The target was the flavin reductase (DIM6/NTAB) family NADH-FMN oxidoreductase RutF, from Actinomycetes.

Target sequence: MTTTASPRDSTTPADPTRPGGVSGPVLREFMRNWATGVAVVTSHVDGRPVGCTVNAFTSVSLRPPLLLVSLGRASRTLAAVTAEGAFAVNLLDRRQCQLADQFAAPIPNRFAGVPHRIRDGLPLLDGAMAVAVCTVTQVIGVADHALVLGAPYWCQARPGAEPAVFFGGGYRAVSPG

Starting minibinder sequence: MTLRERFIAEARKRYKEAGGNMTFEEFKELVKEMREEVEQDNPQPSVEFDEEELEELLEEFRQ

This is the structural model for those sequences.
């Protein structure tokens, strides 16, 4: 008894039938309390643009400069990013929430009607608040996702742009202070 | 179009492409597969459907 503290007892209590951890639905509800920006990760397959909406984006370090995104294992975007070894991160402007919905949707052509330009073969979305172009440095499979580490080699931001924000399961505007 | 509207429109398209005669269980599986294709972690509740909502959608698609 004294030598085997269960690892499952160290977490927040959740579903009474699973005392060692929370359920997926409980975690989803928890995450609605976490405000994020909204990004679209873009790449290409033989010049055909691909992309998907991502909230799971963060900087990892400044020395060296590294970014991280999490993409679903079955994602067409993950497949393209892995094969190309490069991607762009498009941080969306507050007026681009419809675009975030389009790149999240389970539809064949997410780029339909989407203005963009090409840099090093990568689609950069017009009107984005900020864009970073990255070389893939590592891809780490975890559960049903992959963590993609990228080293940015080019960045640009629009002066005065304001972010699209995701909170509470919906998009919010940020008021100018 | 919202994510929910885009989701429903694509589901209707796939329903017709499959012959327009899915059982409710087949329709639930289609919706589950499509939800797995949604590429935004912690998606809006707008693409979560309870069984009553799924029954209503299927009835609409059958008309």
């Amino acid at each position: 008894m004294t030598t085997t503290a269960s690892p499952r007892d160290s977490t927040t209590p959740a579903d009474p039938t699973r005392p060692g951890g929370v359920s997926g639905p409980v975690l989803r509800e928890f995450m609605r309390n976490w405000a994020t920006g909204v990004a679209v990760v873009t790449s290409h397959v033989d010049g055909r643009p691909v992309g998907c909406t991502v909230n799971a984006f963060t900087s990892v370090s400044l020395r060296p400069p590294l970014l991280l995104v999490s993409l679903g294992r079955a994602s067409r975007t993950l497949a393209a990013v892995t094969a190309e070894g490069a991607f762009a991160v498009n941080l969306l402007d507050r007026r681009q929430c419809q675009l975030a919905d389009q790149f999240a949707a389970p539809i064949p052509n997410r780029f339909a009607g989407v203005p963009h330009r090409i840099r090093d073969g990568l689609p950069l979305l017009d009107g984005a608040m900020a864009v970073a172009v990255c070389t893939v440095t590592q891809v780490i499979g975890v559960a049903d996702h992959a963590l993609v580490l990228g080293a940015p080699y080019w960045c640009q931001a629009r002066p005065g742009a304001e972010p699209a924000v995701f909170f509470g399961g919906g998009y919010r505007a940020v008021s100018p202070g | 179009m919202t994510l929910r509207e885009r989701f429903i429109a694509e589901a209707r398209k796939r329903y017709k492409e499959a012959g327009g005669n899915m059982t409710f269980e087949e329709f639930k599986e289609l919706v589950k597969e499509m939800r797995e294709e949604v590429e935004q972690d912690n998606p809006q509740p707008s693409v979560e459907f309870d069984e009553e909502e799924l029954e209503e959608l299927l009835e609409e698609f059958r008309q």

All structures and outcomes described here were computed, and none was measured.

## Candidate 1: E10->M

In the binder's first helix, E10 lay against the target's loop residue I107. The replacement E10->M was computed to be unfavorable, so the starting design remained the baseline. Methionine kept that contact and also reached target P108, while binder M1 lost its backbone hydrogen bond to target Q98. Extra nonpolar contact apparently did not make up for removing the glutamate.

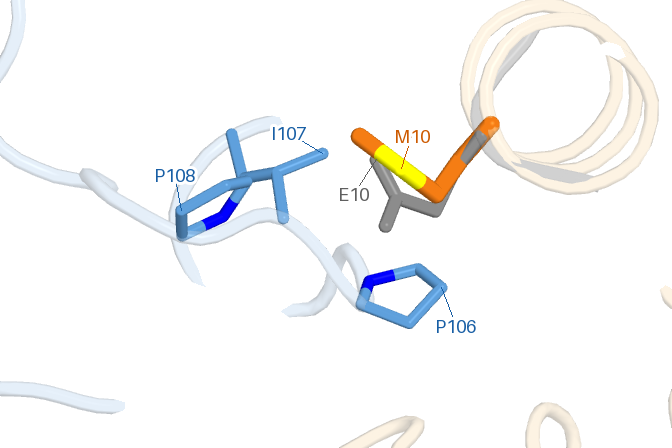
E10->M beside target P106, I107 and P108, with the old side chain gray, the new one orange and target residues blue. Here and below, any dashes link polar atoms that lie close in one sampled model; a bond that most other predictions lack is treated as absent in the text.

## Candidate 2: P45->M

P45->M replaced a binder loop proline that only grazed target R32 and G169. The candidate outperformed the starting design in silico and became the baseline. Methionine settled against target A104 and F166, and the pose shifted. Binder M34 met target P106, binder Q40 hydrogen-bonded to the backbone of target S75, and binder E39 left target C52 and S75 for a salt bridge with R28. The longer side chain probably reached nonpolar surface that proline could not, though the rearrangement may also have contributed.

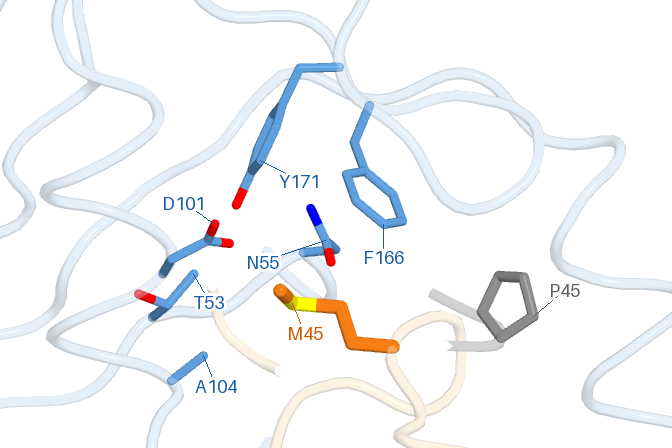
P45->M, with the old binder laid onto the new pose, among target T53, N55, D101, A104, F166 and Y171.

## Candidate 3: S46->N

Next along the binder loop, S46 rested on target R28. The predicted effect of S46->N was neutral, and serine stayed. Asparagine touched the same arginine, suggesting that either small polar residue would serve. Contacts from binder M34 to target P106 and binder Q40 to target S75 loosened at no evident cost.

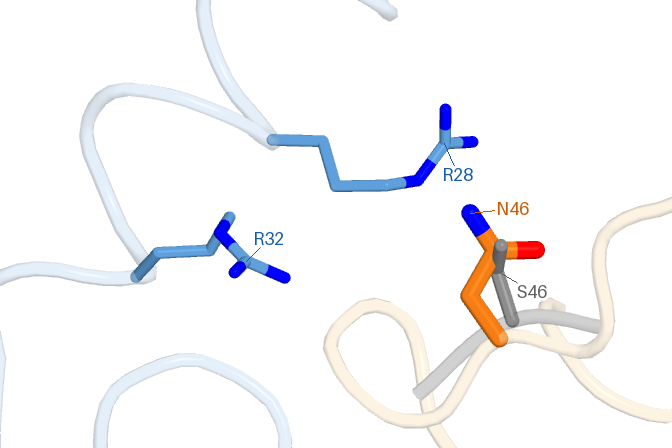
S46->N near target R28 and R32.

## Candidate 4: L3->K

L3, in the binder's first helix, nestled against target D101, A104 and A105, with a backbone hydrogen bond to D101. L3->K was computed to be strongly unfavorable and was dropped. The binder could no longer be placed reliably, so there were no new contacts to interpret. Lysine might seem a natural partner for the aspartate, but a charge beside the two alanines was probably costly.

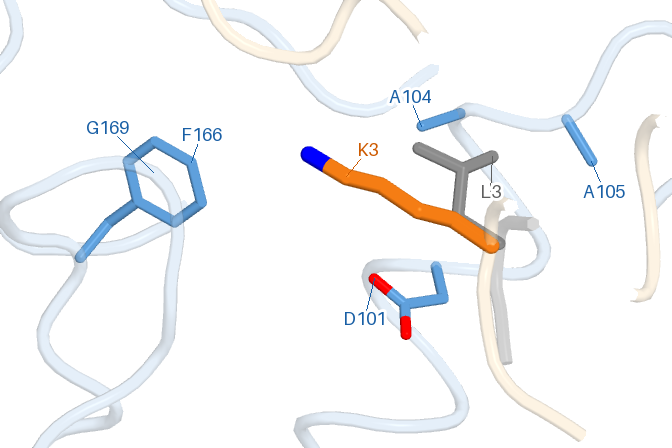
L3->K with target D101, A104, A105, F166 and G169.

## Candidate 5: P43->F

P43->F exchanged another binder loop proline, which had only brushed target R28. This candidate was expected to be a stronger binder and became the baseline. Phenylalanine lay against target L27 and H145, and its backbone hydrogen-bonded to R28. Binder Q44 gained hydrogen bonds with target M31 and R32, although binder M45 left target A104 and binder E48 lost its salt bridge to target R28. Both the ring's broad surface and a backbone freed from proline may have helped.

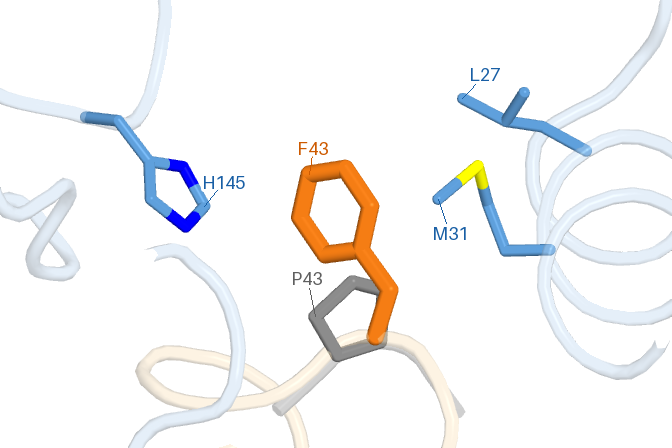
P43->F beside target L27, M31 and H145.

## Candidate 6: E10->D

E10->D shortened the binder side chain lying on target I107 while keeping its charge. The predicted effect was strongly negative, and glutamate was retained. Aspartate still touched I107, but farther away binder Q40 no longer packed against target G72, nor binder M45 against target T53. The contacts hardly explained so large a penalty, though aspartate's shorter reach and poorer helix propensity could have played a part.

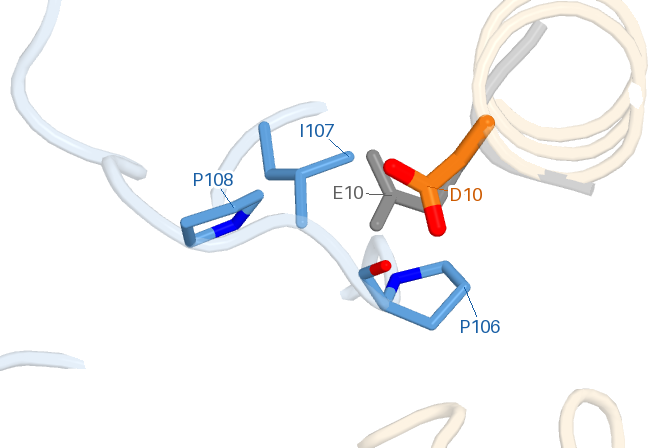
E10->D alongside target P106, I107 and P108.

## Candidate 7: N42->Q

The binder's loop residue N42 touched and hydrogen-bonded to target N55. With N42->Q the design performed about equally in silico, leaving the baseline unchanged. Glutamine only skimmed target T53, V54 and N55, and binder Q44 lost its hydrogen bond to target M31. Those polar links therefore seemed dispensable.

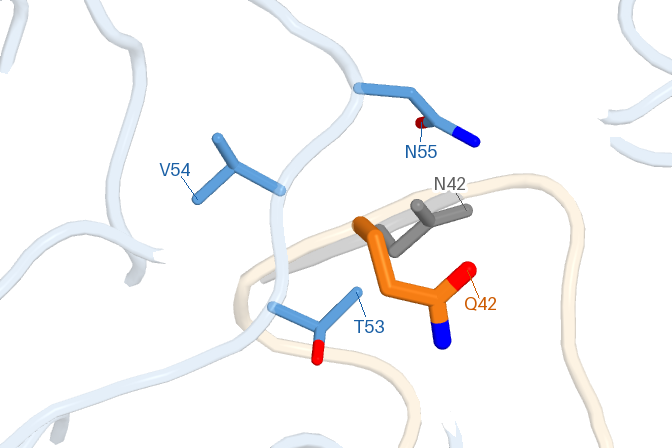
N42->Q near target T53, V54 and N55.

## Candidate 8: R6->L

In the binder's first helix, R6 lay across target Q102 and A105 and hydrogen-bonded to Q102. R6->L was computed to be favorable and entered the baseline. Leucine kept both packing contacts without the hydrogen bond, while binder M45 returned to target A104 and left T53 and Y171. The site probably valued nonpolar packing, which leucine supplied without the cost of ordering and desolvating a long, charged side chain.

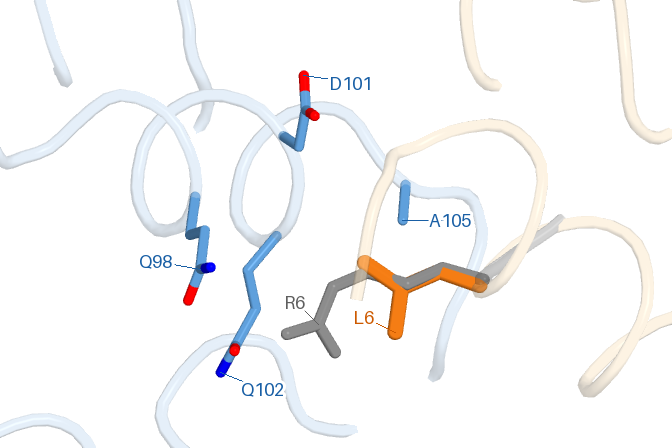
R6->L with target Q98, D101, Q102 and A105.

## Candidate 9: M1->Q

At the binder's N-terminus, M1 by now made only glancing contact with target Q98 and D101. M1->Q was computed to be neutral and was not kept. Glutamine was just as loosely engaged, as might be expected at a chain end.

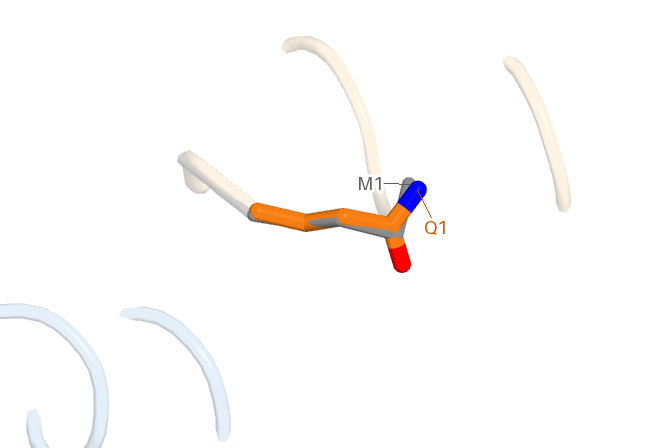
M1->Q, with no target residue close enough to be drawn.

## Candidate 10: Q40->L

Q40, in the binder's second helix, sat against target G72, A74 and S75, and its side chain hydrogen-bonded to the S75 backbone. Q40->L underperformed the baseline in silico and was set aside. The main-chain hydrogen bonds to target G72 and H145 survived, but the packing and the bond to S75 disappeared. Neighbors adjusted too, with binder D41 trading a hydrogen bond to target G72 for a salt bridge to R110. An available target backbone group likely suited an amide better than a hydrocarbon.

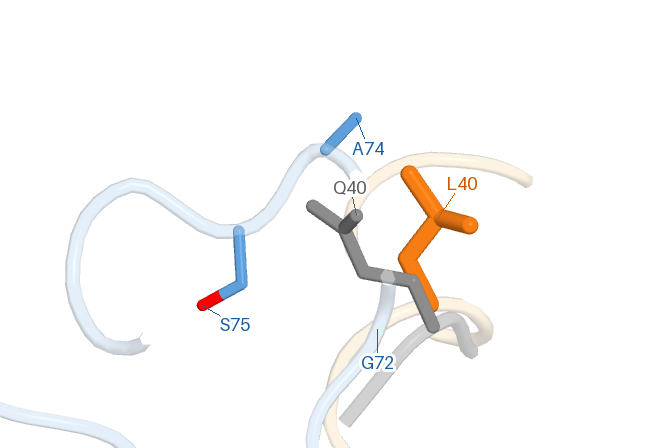
Q40->L beside target G72, A74 and S75.

## Candidate 11: L6->V

L6->V trimmed the binder leucine that rested on target Q102 and A105. The candidate was expected to be a weaker binder, so leucine stayed. Valine kept target A105 and picked up I107 but lost Q102. It was probably too short to span the site, and its beta branch is less comfortable in a helix.

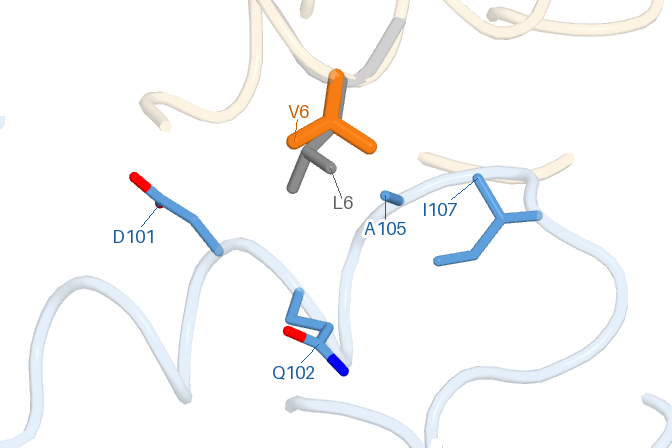
L6->V among target D101, Q102, A105 and I107.

## Candidate 12: L3->V

L3->V put a smaller hydrophobic residue where the binder met target D101, A104 and A105. The predicted effect was negative, and the baseline stood. Valine still touched target D101 and A105 but lost A104 and the backbone hydrogen bond to D101. Hydrophobicity alone seemed insufficient here.

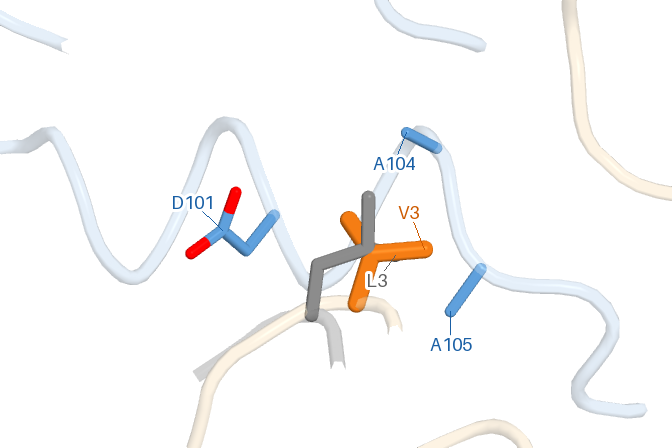
L3->V next to target D101, A104 and A105.

## Candidate 13: L3->T

The same binder leucine, seated on target D101, A104 and A105, gave way to a small polar residue in L3->T. This was computed to be unfavorable and was discarded. Threonine touched both alanines, kept the backbone hydrogen bond and added side-chain hydrogen bonds to D101. Elsewhere, binder E39 swung from target R28 back to C52 and S75, and binder Q40 lost its main-chain bond to target G72. The new hydrogen bonds apparently could not replace leucine's nonpolar bulk.

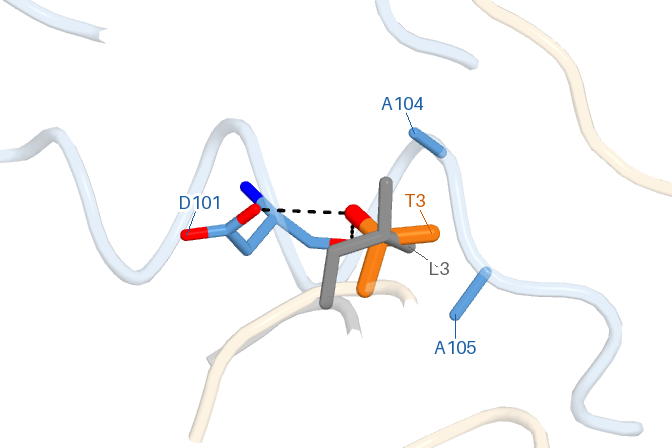
L3->T with target D101, A104 and A105.

## Candidate 14: T2->S

Just before the binder's first helix, T2 scarcely reached target D101. T2->S made no appreciable difference in silico, and threonine remained. Serine made the same marginal contact, so the methyl group seemed to contribute little.

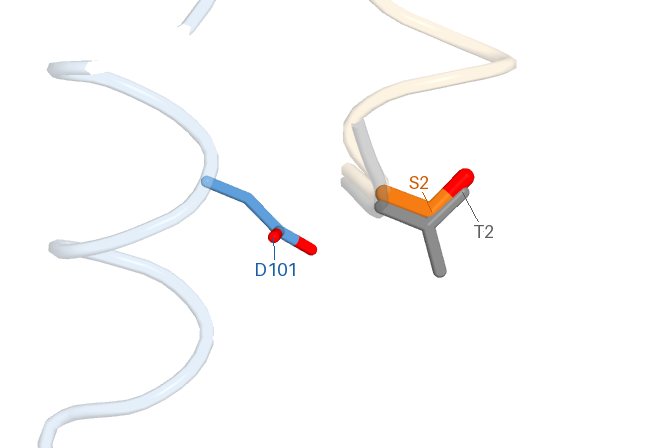
T2->S near target D101.

## Candidate 15: E37->I

E37, in the binder's second helix, leaned on target P106. The E37->I candidate was expected to bind about as well as the baseline and was not adopted. Isoleucine also leaned on the proline, while binder F43 lost contact with target H145. The proline contact appeared to need no particular charge.

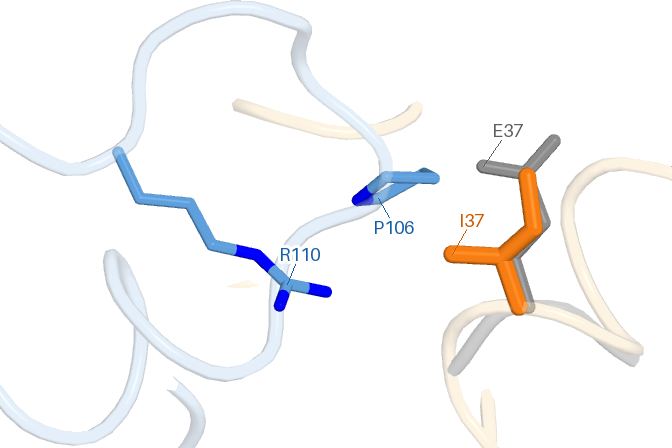
E37->I beside target P106 and R110.

## Candidate 16: L3->M

L3->M offered target D101, A104 and A105 a flexible side chain similar in size to the binder leucine they had contacted. It underperformed in silico, and leucine was kept. Methionine preserved all those contacts, including the backbone hydrogen bond, so they did not explain the loss. Taken with the lysine, valine and threonine results, this suggested a preference for leucine's particular shape as well as its hydrophobicity.

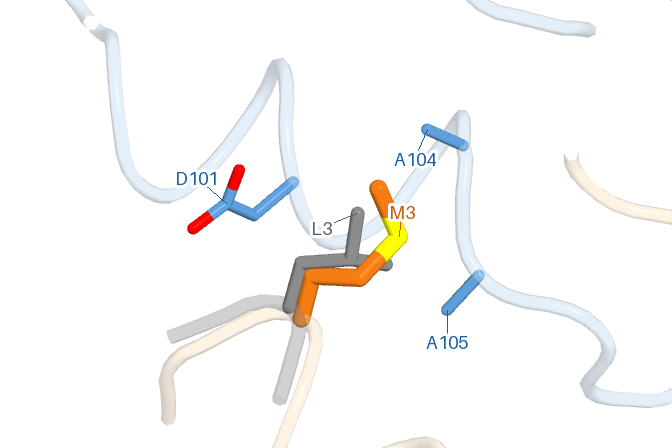
L3->M against target D101, A104 and A105.

## The resulting design

The best design was candidate 8, which carried P45->M, P43->F and R6->L. It outperformed the starting design in silico by a wide margin, and its interface was predicted with confidence.

Final sequence: MTLRELFIAEARKRYKEAGGNMTFEEFKELVKEMREEVEQDNFQMSVEFDEEELEELLEEFRQ

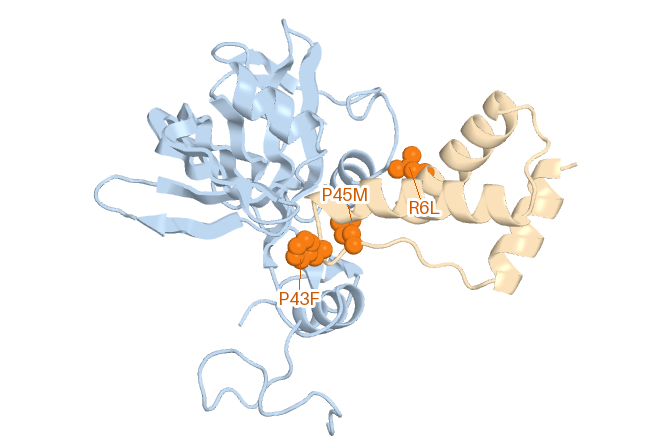
The whole final complex, with the target pale blue, the binder pale orange and the side chains that differ from the start as orange spheres.

## What the predictions favored

Against the target's D101 to A105 stretch, the predictions favored leucine at binder positions 3 and 6. In the binder loop they favored large hydrophobic residues over proline, with F43 against target H145 and M45 against target A104 and F166. Polar side chains were preferred at two other binder positions: glutamine at 40, bonded to the backbone of target S75, and glutamate at 10, beside target I107.

Binder F7, R14, M34 and V38 surrounded target P106, and binder D41 and Q44 supplied further hydrogen bonds, but these were never varied, so their preferences remained unknown. Binder positions 1, 2, 37, 42 and 46 each tolerated the one replacement tried.

The choices most strongly disfavored in the binder were lysine at 3 and aspartate at 10. The predictions also argued against valine at 3 or 6, threonine at 3, methionine at 3 or 10, and leucine at 40. On this target, they rewarded a side chain's fit to its own site more consistently than added hydrogen bonds or hydrophobicity as such.